# Substitutions in a minibinder against a Bacillus DUF6508 protein

A phenylalanine lay at the heart of this site, among the helices of a DUF6508 domain-containing protein from the Bacillus cereus group. Facing it was an 87-residue minibinder. Every structure and binding outcome I describe was computed, not measured.

The target: MKNKESLQEILYRFEKFLYQNEFILNFDYISWGKTEKVDRYIKNENVVKEANLITIKKLLTYHLRMNRFYEGYLCDVIYIGHMSCIIRRLMKIAKDTLNNN

The starting binder: MSDEEFEKLIEEFRKEREKNKSKKLSPKKEKQLDRIQIIRAVMAEFLFAFDPNLEDFEELYEQYKEFGYDVLAEYVRELIEEIKRRQ

The two are predicted to dock like this:
Amino acid sequence: MKNKESLQEILYRFEKFLYQNEFILNFDYISWGKTEKVDRYIKNENVVKEANLITIKKLLTYHLRMNRFYEGYLCDVIYIGHMSCIIRRLMKIAKDTLNNN
Amino acid sequence: MSDEEFEKLIEEFRKEREKNKSKKLSPKKEKQLDRIQIIRAVMAEFLFAFDPNLEDFEELYEQYKEFGYDVLAEYVRELIEEIKRRQ
Repeated sequence: MKNKESLQEILYRFEKFLYQNEFILNFDYISWGKTEKVDRYIKNENVVKEANLITIKKLLTYHLRMNRFYEGYLCDVIYIGHMSCIIRRLMKIAKDTLNNN
Repeated sequence: MSDEEFEKLIEEFRKEREKNKSKKLSPKKEKQLDRIQIIRAVMAEFLFAFDPNLEDFEELYEQYKEFGYDVLAEYVRELIEEIKRRQ
């Protein structure tokens, strides 16, 4: 059974581990989101498939910041498959690191 | 899963990595690789909480097994079993 407190604890842990593992970056995410047109990443998995690690970190930072202002934001990007694309892209980056000698 | 339980999972993963460290990668690249896999694991918990897709989790499991990340693979296997139980 899921409840509001359980989801809040999971979101807290998600944010905590992103910080602890250097996946949260300090930058002007609002300006970056407009310049990079973050909607392109959200709507097109092929754009995510080409993103480098820094861009993935910026995307995750952007999504966490946006969720602070728009309740349900993270649920929406999960529903359309965007977070799953990020997980898959991260694995490809990891495989490339191991195989790229 | 509680914060304490997840911290223990990650500690076990780090111990597994110390035992299986590759001499081919620099310490910096090894650390970056481990961070990526930890983030993927916490994202899996996050996805599991919102609307788990069995296919995504089976793929994640196979990827962890392919790399020899048995601690994280077992974690994902447990999530897969829970998804099946809820069906």

That phenylalanine was the target's Phe14. The binder's second helix ran across it, flanked by contacts from the first and third. Each mutant was built on the best design so far, the template, and compared with it.

## Arg40Tyr

The binder's Arg40 lay against the target's Leu90 and Met91 and hydrogen-bonded to the backbone of Ile87. This mutant was flagged as probably far looser than the template, which stayed. Tyrosine touched Ile87 and Met91 but lost Leu90 and the hydrogen bond. A rigid ring may have fitted poorly where a flexible chain had lain.

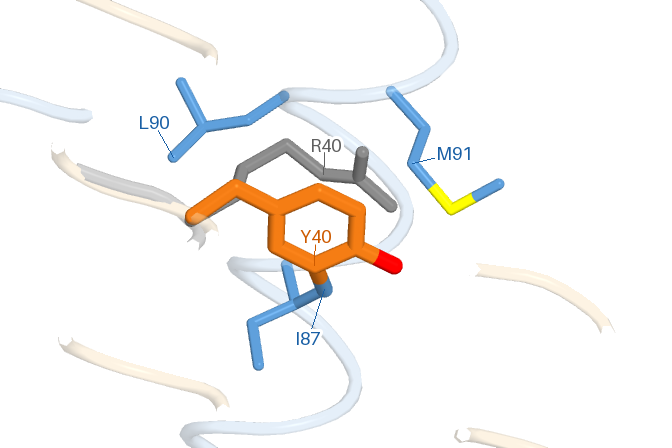
Arg40Tyr beside Ile87, Leu90 and Met91, with the old side chain gray, the new one orange and target residues blue. Here and below, any dashes link polar atoms that lie close in one sampled model; the text goes by what most predictions agree on, which may be fewer bonds.

## Ile39Val/Phe46Leu

The binder's Ile39 touched the target's Leu18, Asn21 and Phe23, while Phe46 met Ile10, Leu11, Phe14, Leu74 and Ile78. With both substitutions, the target was predicted to find a tighter partner, and this became the template. Valine kept Leu18 and Phe23, and leucine kept Phe14 and Ile78. Smaller hydrophobic groups may have seated the helix more comfortably, though neither could be credited alone.

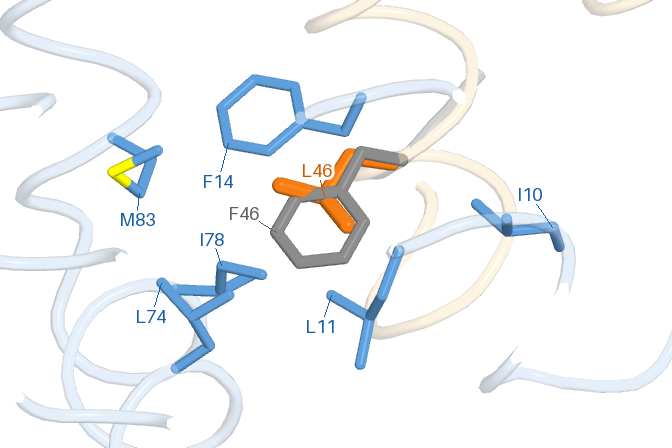
Phe46Leu among the target's Ile10, Leu11, Phe14, Leu74, Ile78 and Met83.

## Lys29Glu

The binder's Lys29 rested on the target's Thr97 and hydrogen-bonded to the backbone of Asn100. Predicted affinity was essentially unchanged, so the template stood. Glutamate only grazed Asn101, suggesting that the lysine's peripheral contacts were dispensable.

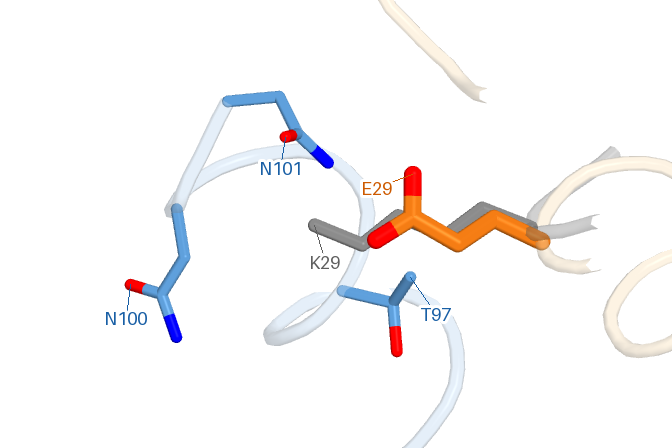
Lys29Glu near the target's Thr97, Asn100 and Asn101.

## Val39Phe/Gln63Thr

The binder's Val39 sat against the target's Leu18 and Phe23, and Gln63 against Met91. This mutant likely ranked far below the template as a binder and was dropped. Threonine kept Met91, while phenylalanine also reached the target's Phe14, Leu60, Ile86 and Leu90. But the pose shifted, and the first helix lost contacts with Phe17. The ring may have levered the binder aside, although the two substitutions were not separated.

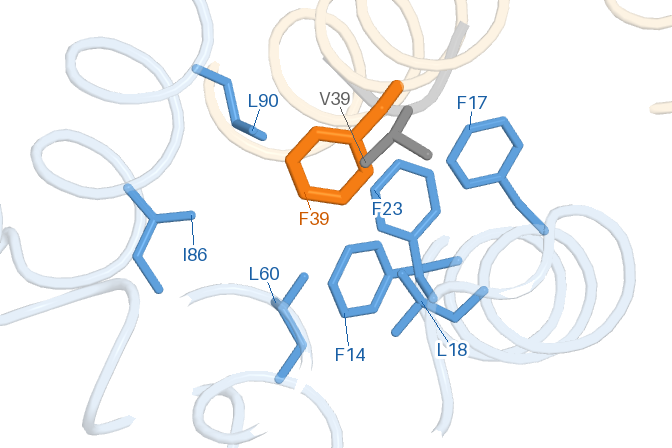
Val39Phe among the target's Phe14, Phe17, Leu18, Phe23, Leu60, Ile86 and Leu90.

## Glu78Asp

Glu78, on the binder's fourth helix, had no lasting contact with the target. In the model, the mutant appeared to bind about as tightly, and the template stayed. Aspartate kept the charge and was equally uninvolved.

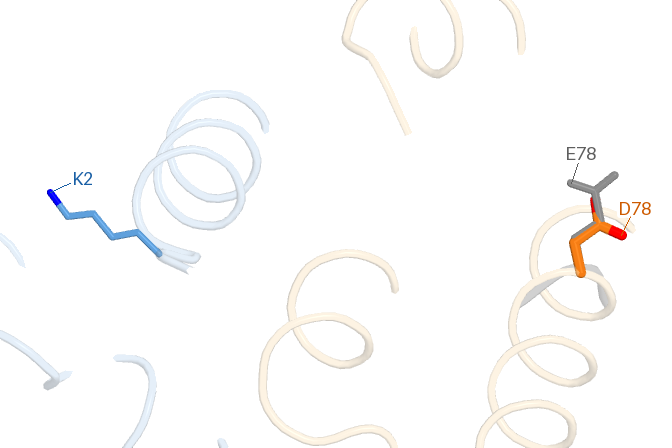
Glu78Asp, shown with the target's Lys2.

## Gln37Asn

The binder's Gln37 brushed the target's Met91 and Ala94. The mutant was flagged as probably indistinguishable from the template and was set aside. Asparagine grazed only Ala94, and shortening so marginal a side chain presumably cost little.

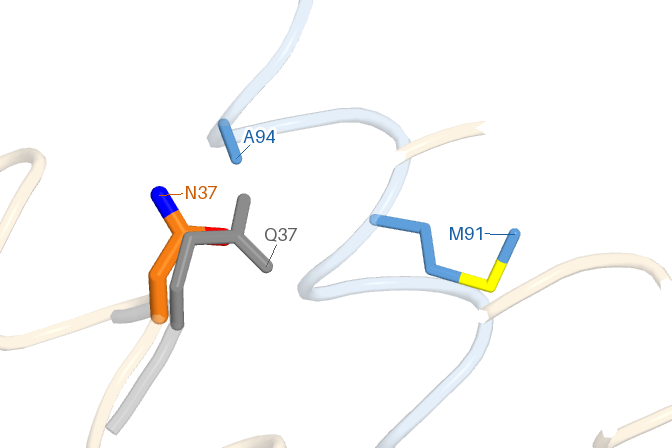
Gln37Asn near the target's Met91 and Ala94.

## Asp3Gly/Ala49Pro

The binder's Asp3 formed salt bridges with the target's Arg13 and Lys16, and Ala49 touched the target's Ile10. The target was predicted to find this a looser partner, so the template remained. Glycine gave up the bridges, and proline had no steady contact. Lost charge pairing could have been responsible, as could helix strain, since both new residues tend to destabilize helices.

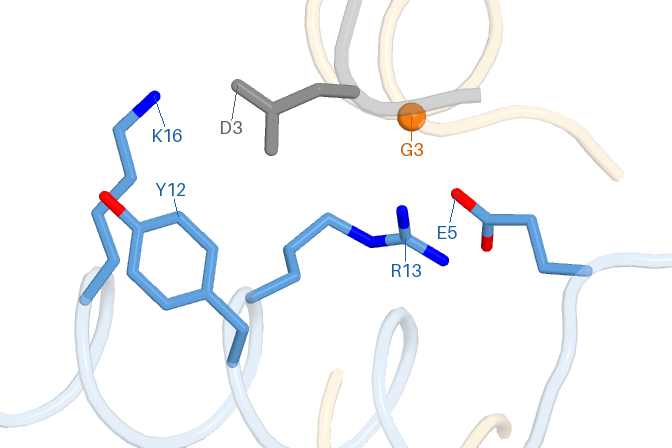
Asp3Gly near the target's Glu5, Tyr12, Arg13 and Lys16.

## Arg85Ser

Arg85, near the binder's end, scarcely reached the target's Met1. Computed affinity stayed about level, and the template was kept. Serine made no lasting contact, but there had apparently been little to lose.

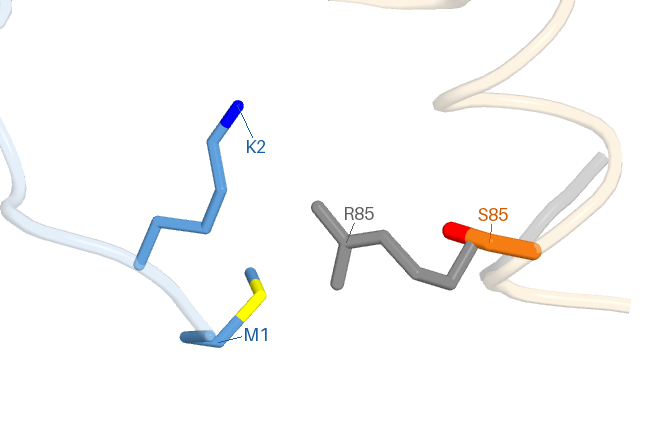
Arg85Ser near the target's Met1 and Lys2.

## Val42Ile/Phe67Val

The binder's Val42 touched the target's Arg13, Phe14 and Phe17, while Phe67 covered Met91, Ala94, Lys95 and Leu98. The mutant likely ranked alongside the template as a binder and did not replace it. Isoleucine kept the same partners, whereas valine merely brushed Lys95. The binder's Tyr64 picked up Met91, perhaps compensating, though the substitutions might also have offset each other.

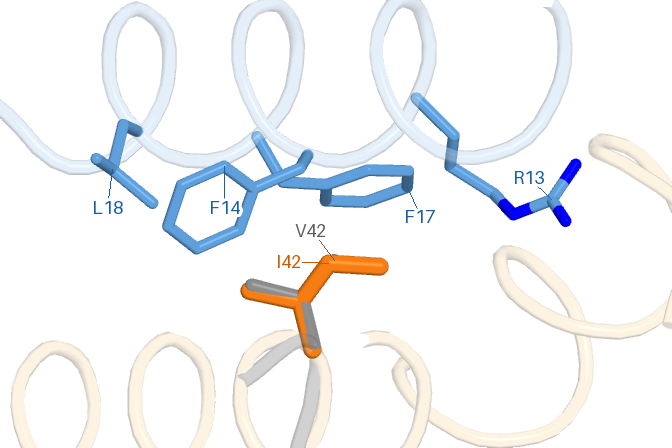
Val42Ile beside the target's Arg13, Phe14, Phe17 and Leu18.

## Leu33Val

The binder's Leu33 nestled against the target's Ala94 and Leu98. The modelled mutant appeared to bind just as tightly, leaving the template in place. Valine traded Ala94 for Thr97 and kept Leu98, so a smaller hydrophobic group seemed sufficient.

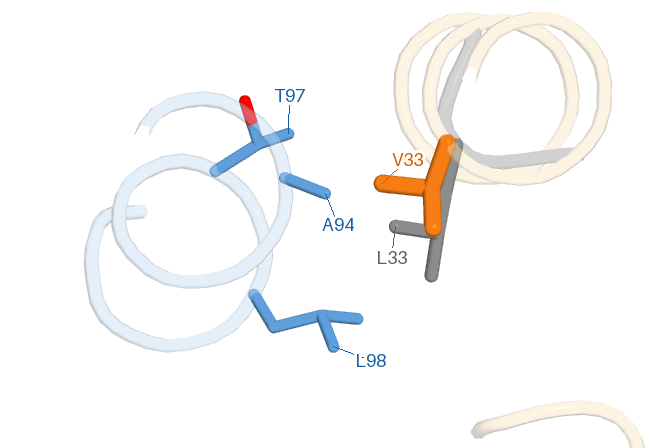
Leu33Val beside the target's Ala94, Thr97 and Leu98.

## Arg14Lys/Leu47Phe

The binder's Arg14 grazed the target's Asn21, and Leu47 leaned on Ile78 and Ile87. The pair was flagged as probably indistinguishable from the template and was not kept. Lysine made no steady contact, while phenylalanine added Met83 and Ser84. There seemed to be room for a ring here, without evident reward.

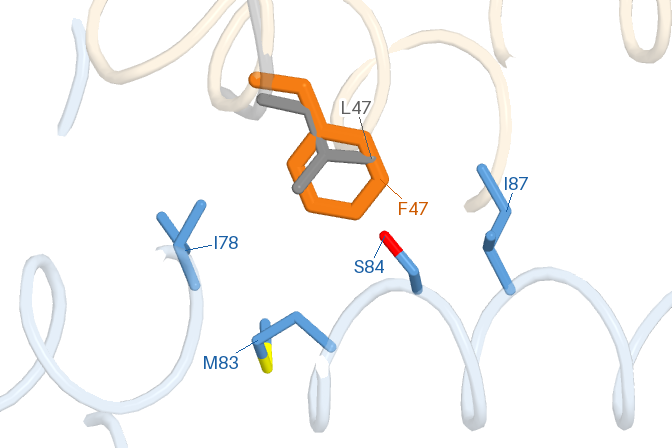
Leu47Phe among the target's Ile78, Met83, Ser84 and Ile87.

## Arg35Tyr

The binder's Arg35 lay along the target's Asn21 and Glu22, forming a salt bridge with the latter. With tyrosine, the target was predicted to find a far looser partner, and the template stood. The new residue hydrogen-bonded to Asn21, but the bridge vanished, the pose moved, and the first helix lost contacts with the target's Arg13, Lys16 and Phe17. I infer that the charge pair helped position the binder.

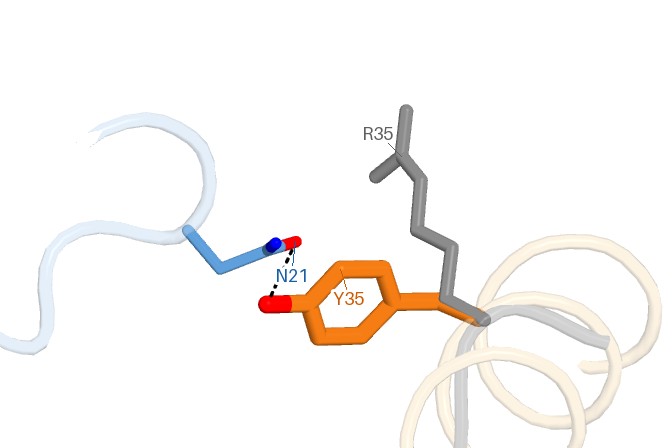
Arg35Tyr beside the target's Asn21, with the old binder laid onto the new pose.

## Arg35Lys/Leu46Ala

The binder's Arg35 paired with the target's Glu22, and Leu46 sat against Phe14 and Ile78. Predicted affinity was reduced, so the template stayed. Lysine preserved the salt bridge, but alanine lost Phe14 and only skimmed the target's Ile10 and Ile78. An underfilled pocket was the likelier cause, though lysine was never tested alone.

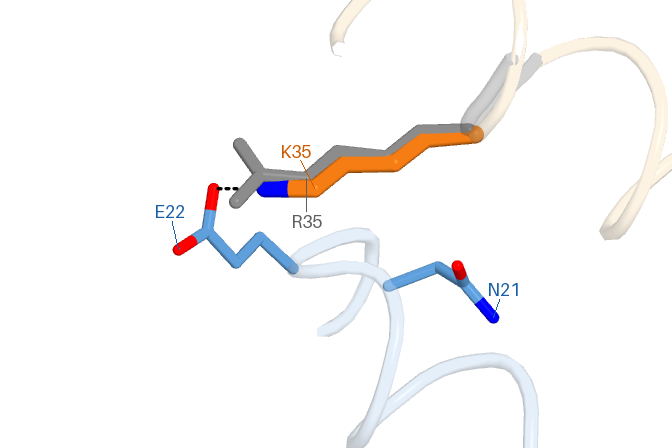
Arg35Lys beside the target's Asn21 and Glu22.

## Arg40Met

In this template, the binder's Arg40 lay across the target's Ile87, Leu90 and Met91, hydrogen-bonding to the Ile87 backbone. The mutant likely ranked above the template as a binder, and took its place. Methionine kept that packing without the hydrogen bond, and the binder's Leu60 and Gln63 made new contacts with Met91. Taken with the tyrosine result, this suggested a hydrophobic patch that preferred a flexible chain, ideally uncharged.

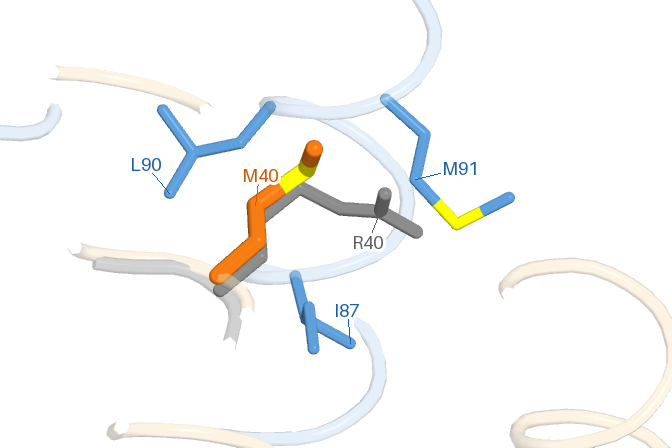
Arg40Met against the target's Ile87, Leu90 and Met91.

## Ser2Gln/Ile38Ala

The binder's Ser2 brushed the target's Glu5 and Arg13, and Ile38 rested on Asn21. In the prediction, this mutant appeared to bind less tightly and was discarded. Glutamine stayed as marginal as serine, while alanine hardly reached Asn21, and the binder's Glu7 lost its bridge to Lys16. Thinner packing at position 38 was a plausible but unisolated cause.

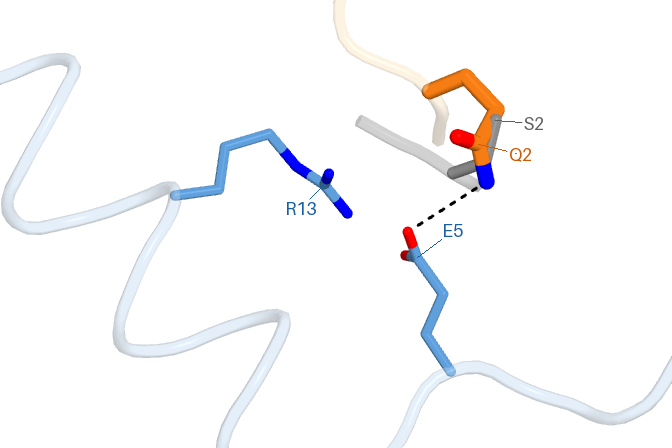
Ser2Gln near the target's Glu5 and Arg13.

## Ile10Val

The binder's Ile10, on the first helix, touched the target's Phe17. The mutant was flagged as probably indistinguishable from the template, which was retained. Valine only just reached the ring, perhaps tolerably because the binder's Phe6 and Glu7 still covered it.

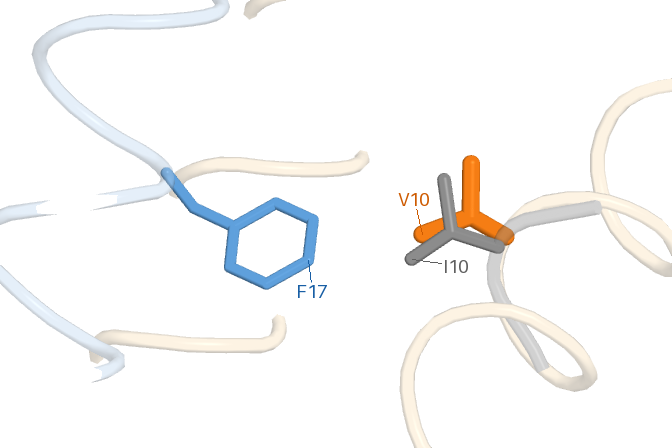
Ile10Val beside the target's Phe17.

## Leu33Glu/Ile38Val

The binder's Leu33 met the target's Ala94 and Leu98, and Ile38 met Asn21. The target was predicted to find this a far looser partner, and it was not carried forward. Glutamate kept only Leu98, valine lost Asn21, and the pose shifted, stripping contacts from the first helix. A charge on a hydrophobic patch may have been costly, but both mutants that shortened Ile38 fared worse, so the cause remained uncertain.

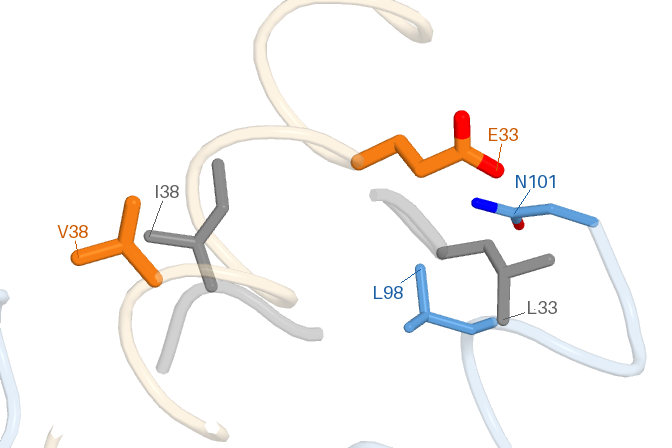
Leu33Glu/Ile38Val with the target's Leu98 and Asn101, the old binder laid onto the new pose.

## The design and its interface

The best design carried Ile39Val/Arg40Met/Phe46Leu. It was predicted to bind far better than the start, with a confidently modelled interface.

Its sequence: MSDEEFEKLIEEFRKEREKNKSKKLSPKKEKQLDRIQIVMAVMAELLFAFDPNLEDFEELYEQYKEFGYDVLAEYVRELIEEIKRRQ

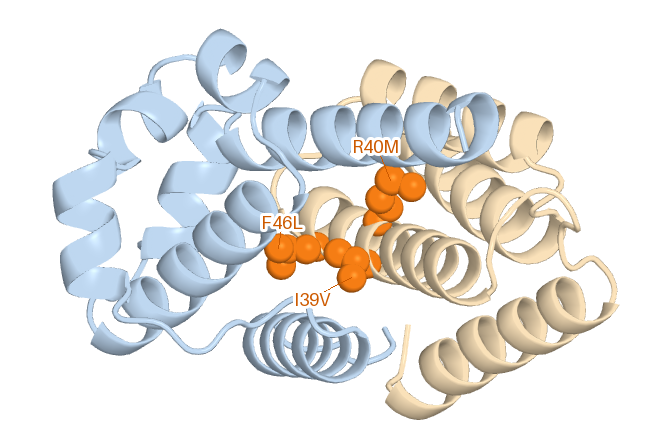
The final complex, with the target pale blue, the binder pale orange and side chains differing from the start as orange spheres.

The predictions favored a hydrophobic face of moderately sized side chains on the binder's second helix. Val39 met the target's Leu18 and Phe23, Met40 covered Ile87, Leu90 and Met91, and Leu46 fitted against Phe14 and Ile78. The binder's Ile36, Met43 and Phe50 extended this face but were never varied. Leucine or valine served at position 33, and Ile38 seemed worth keeping.

Around that face, the predictions favored complementary charge: a positive residue at binder position 35 for the target's Glu22 and, less certainly, aspartate at position 3 for Arg13 and Lys16. They argued against tyrosine at 35 or 40. On the evidence of paired substitutions only, they also disfavored phenylalanine at 39, alanine at 46, glutamate at 33, and glycine at 3 with proline at 49. In these models, how well a side chain fitted seemed to matter more than how much it touched.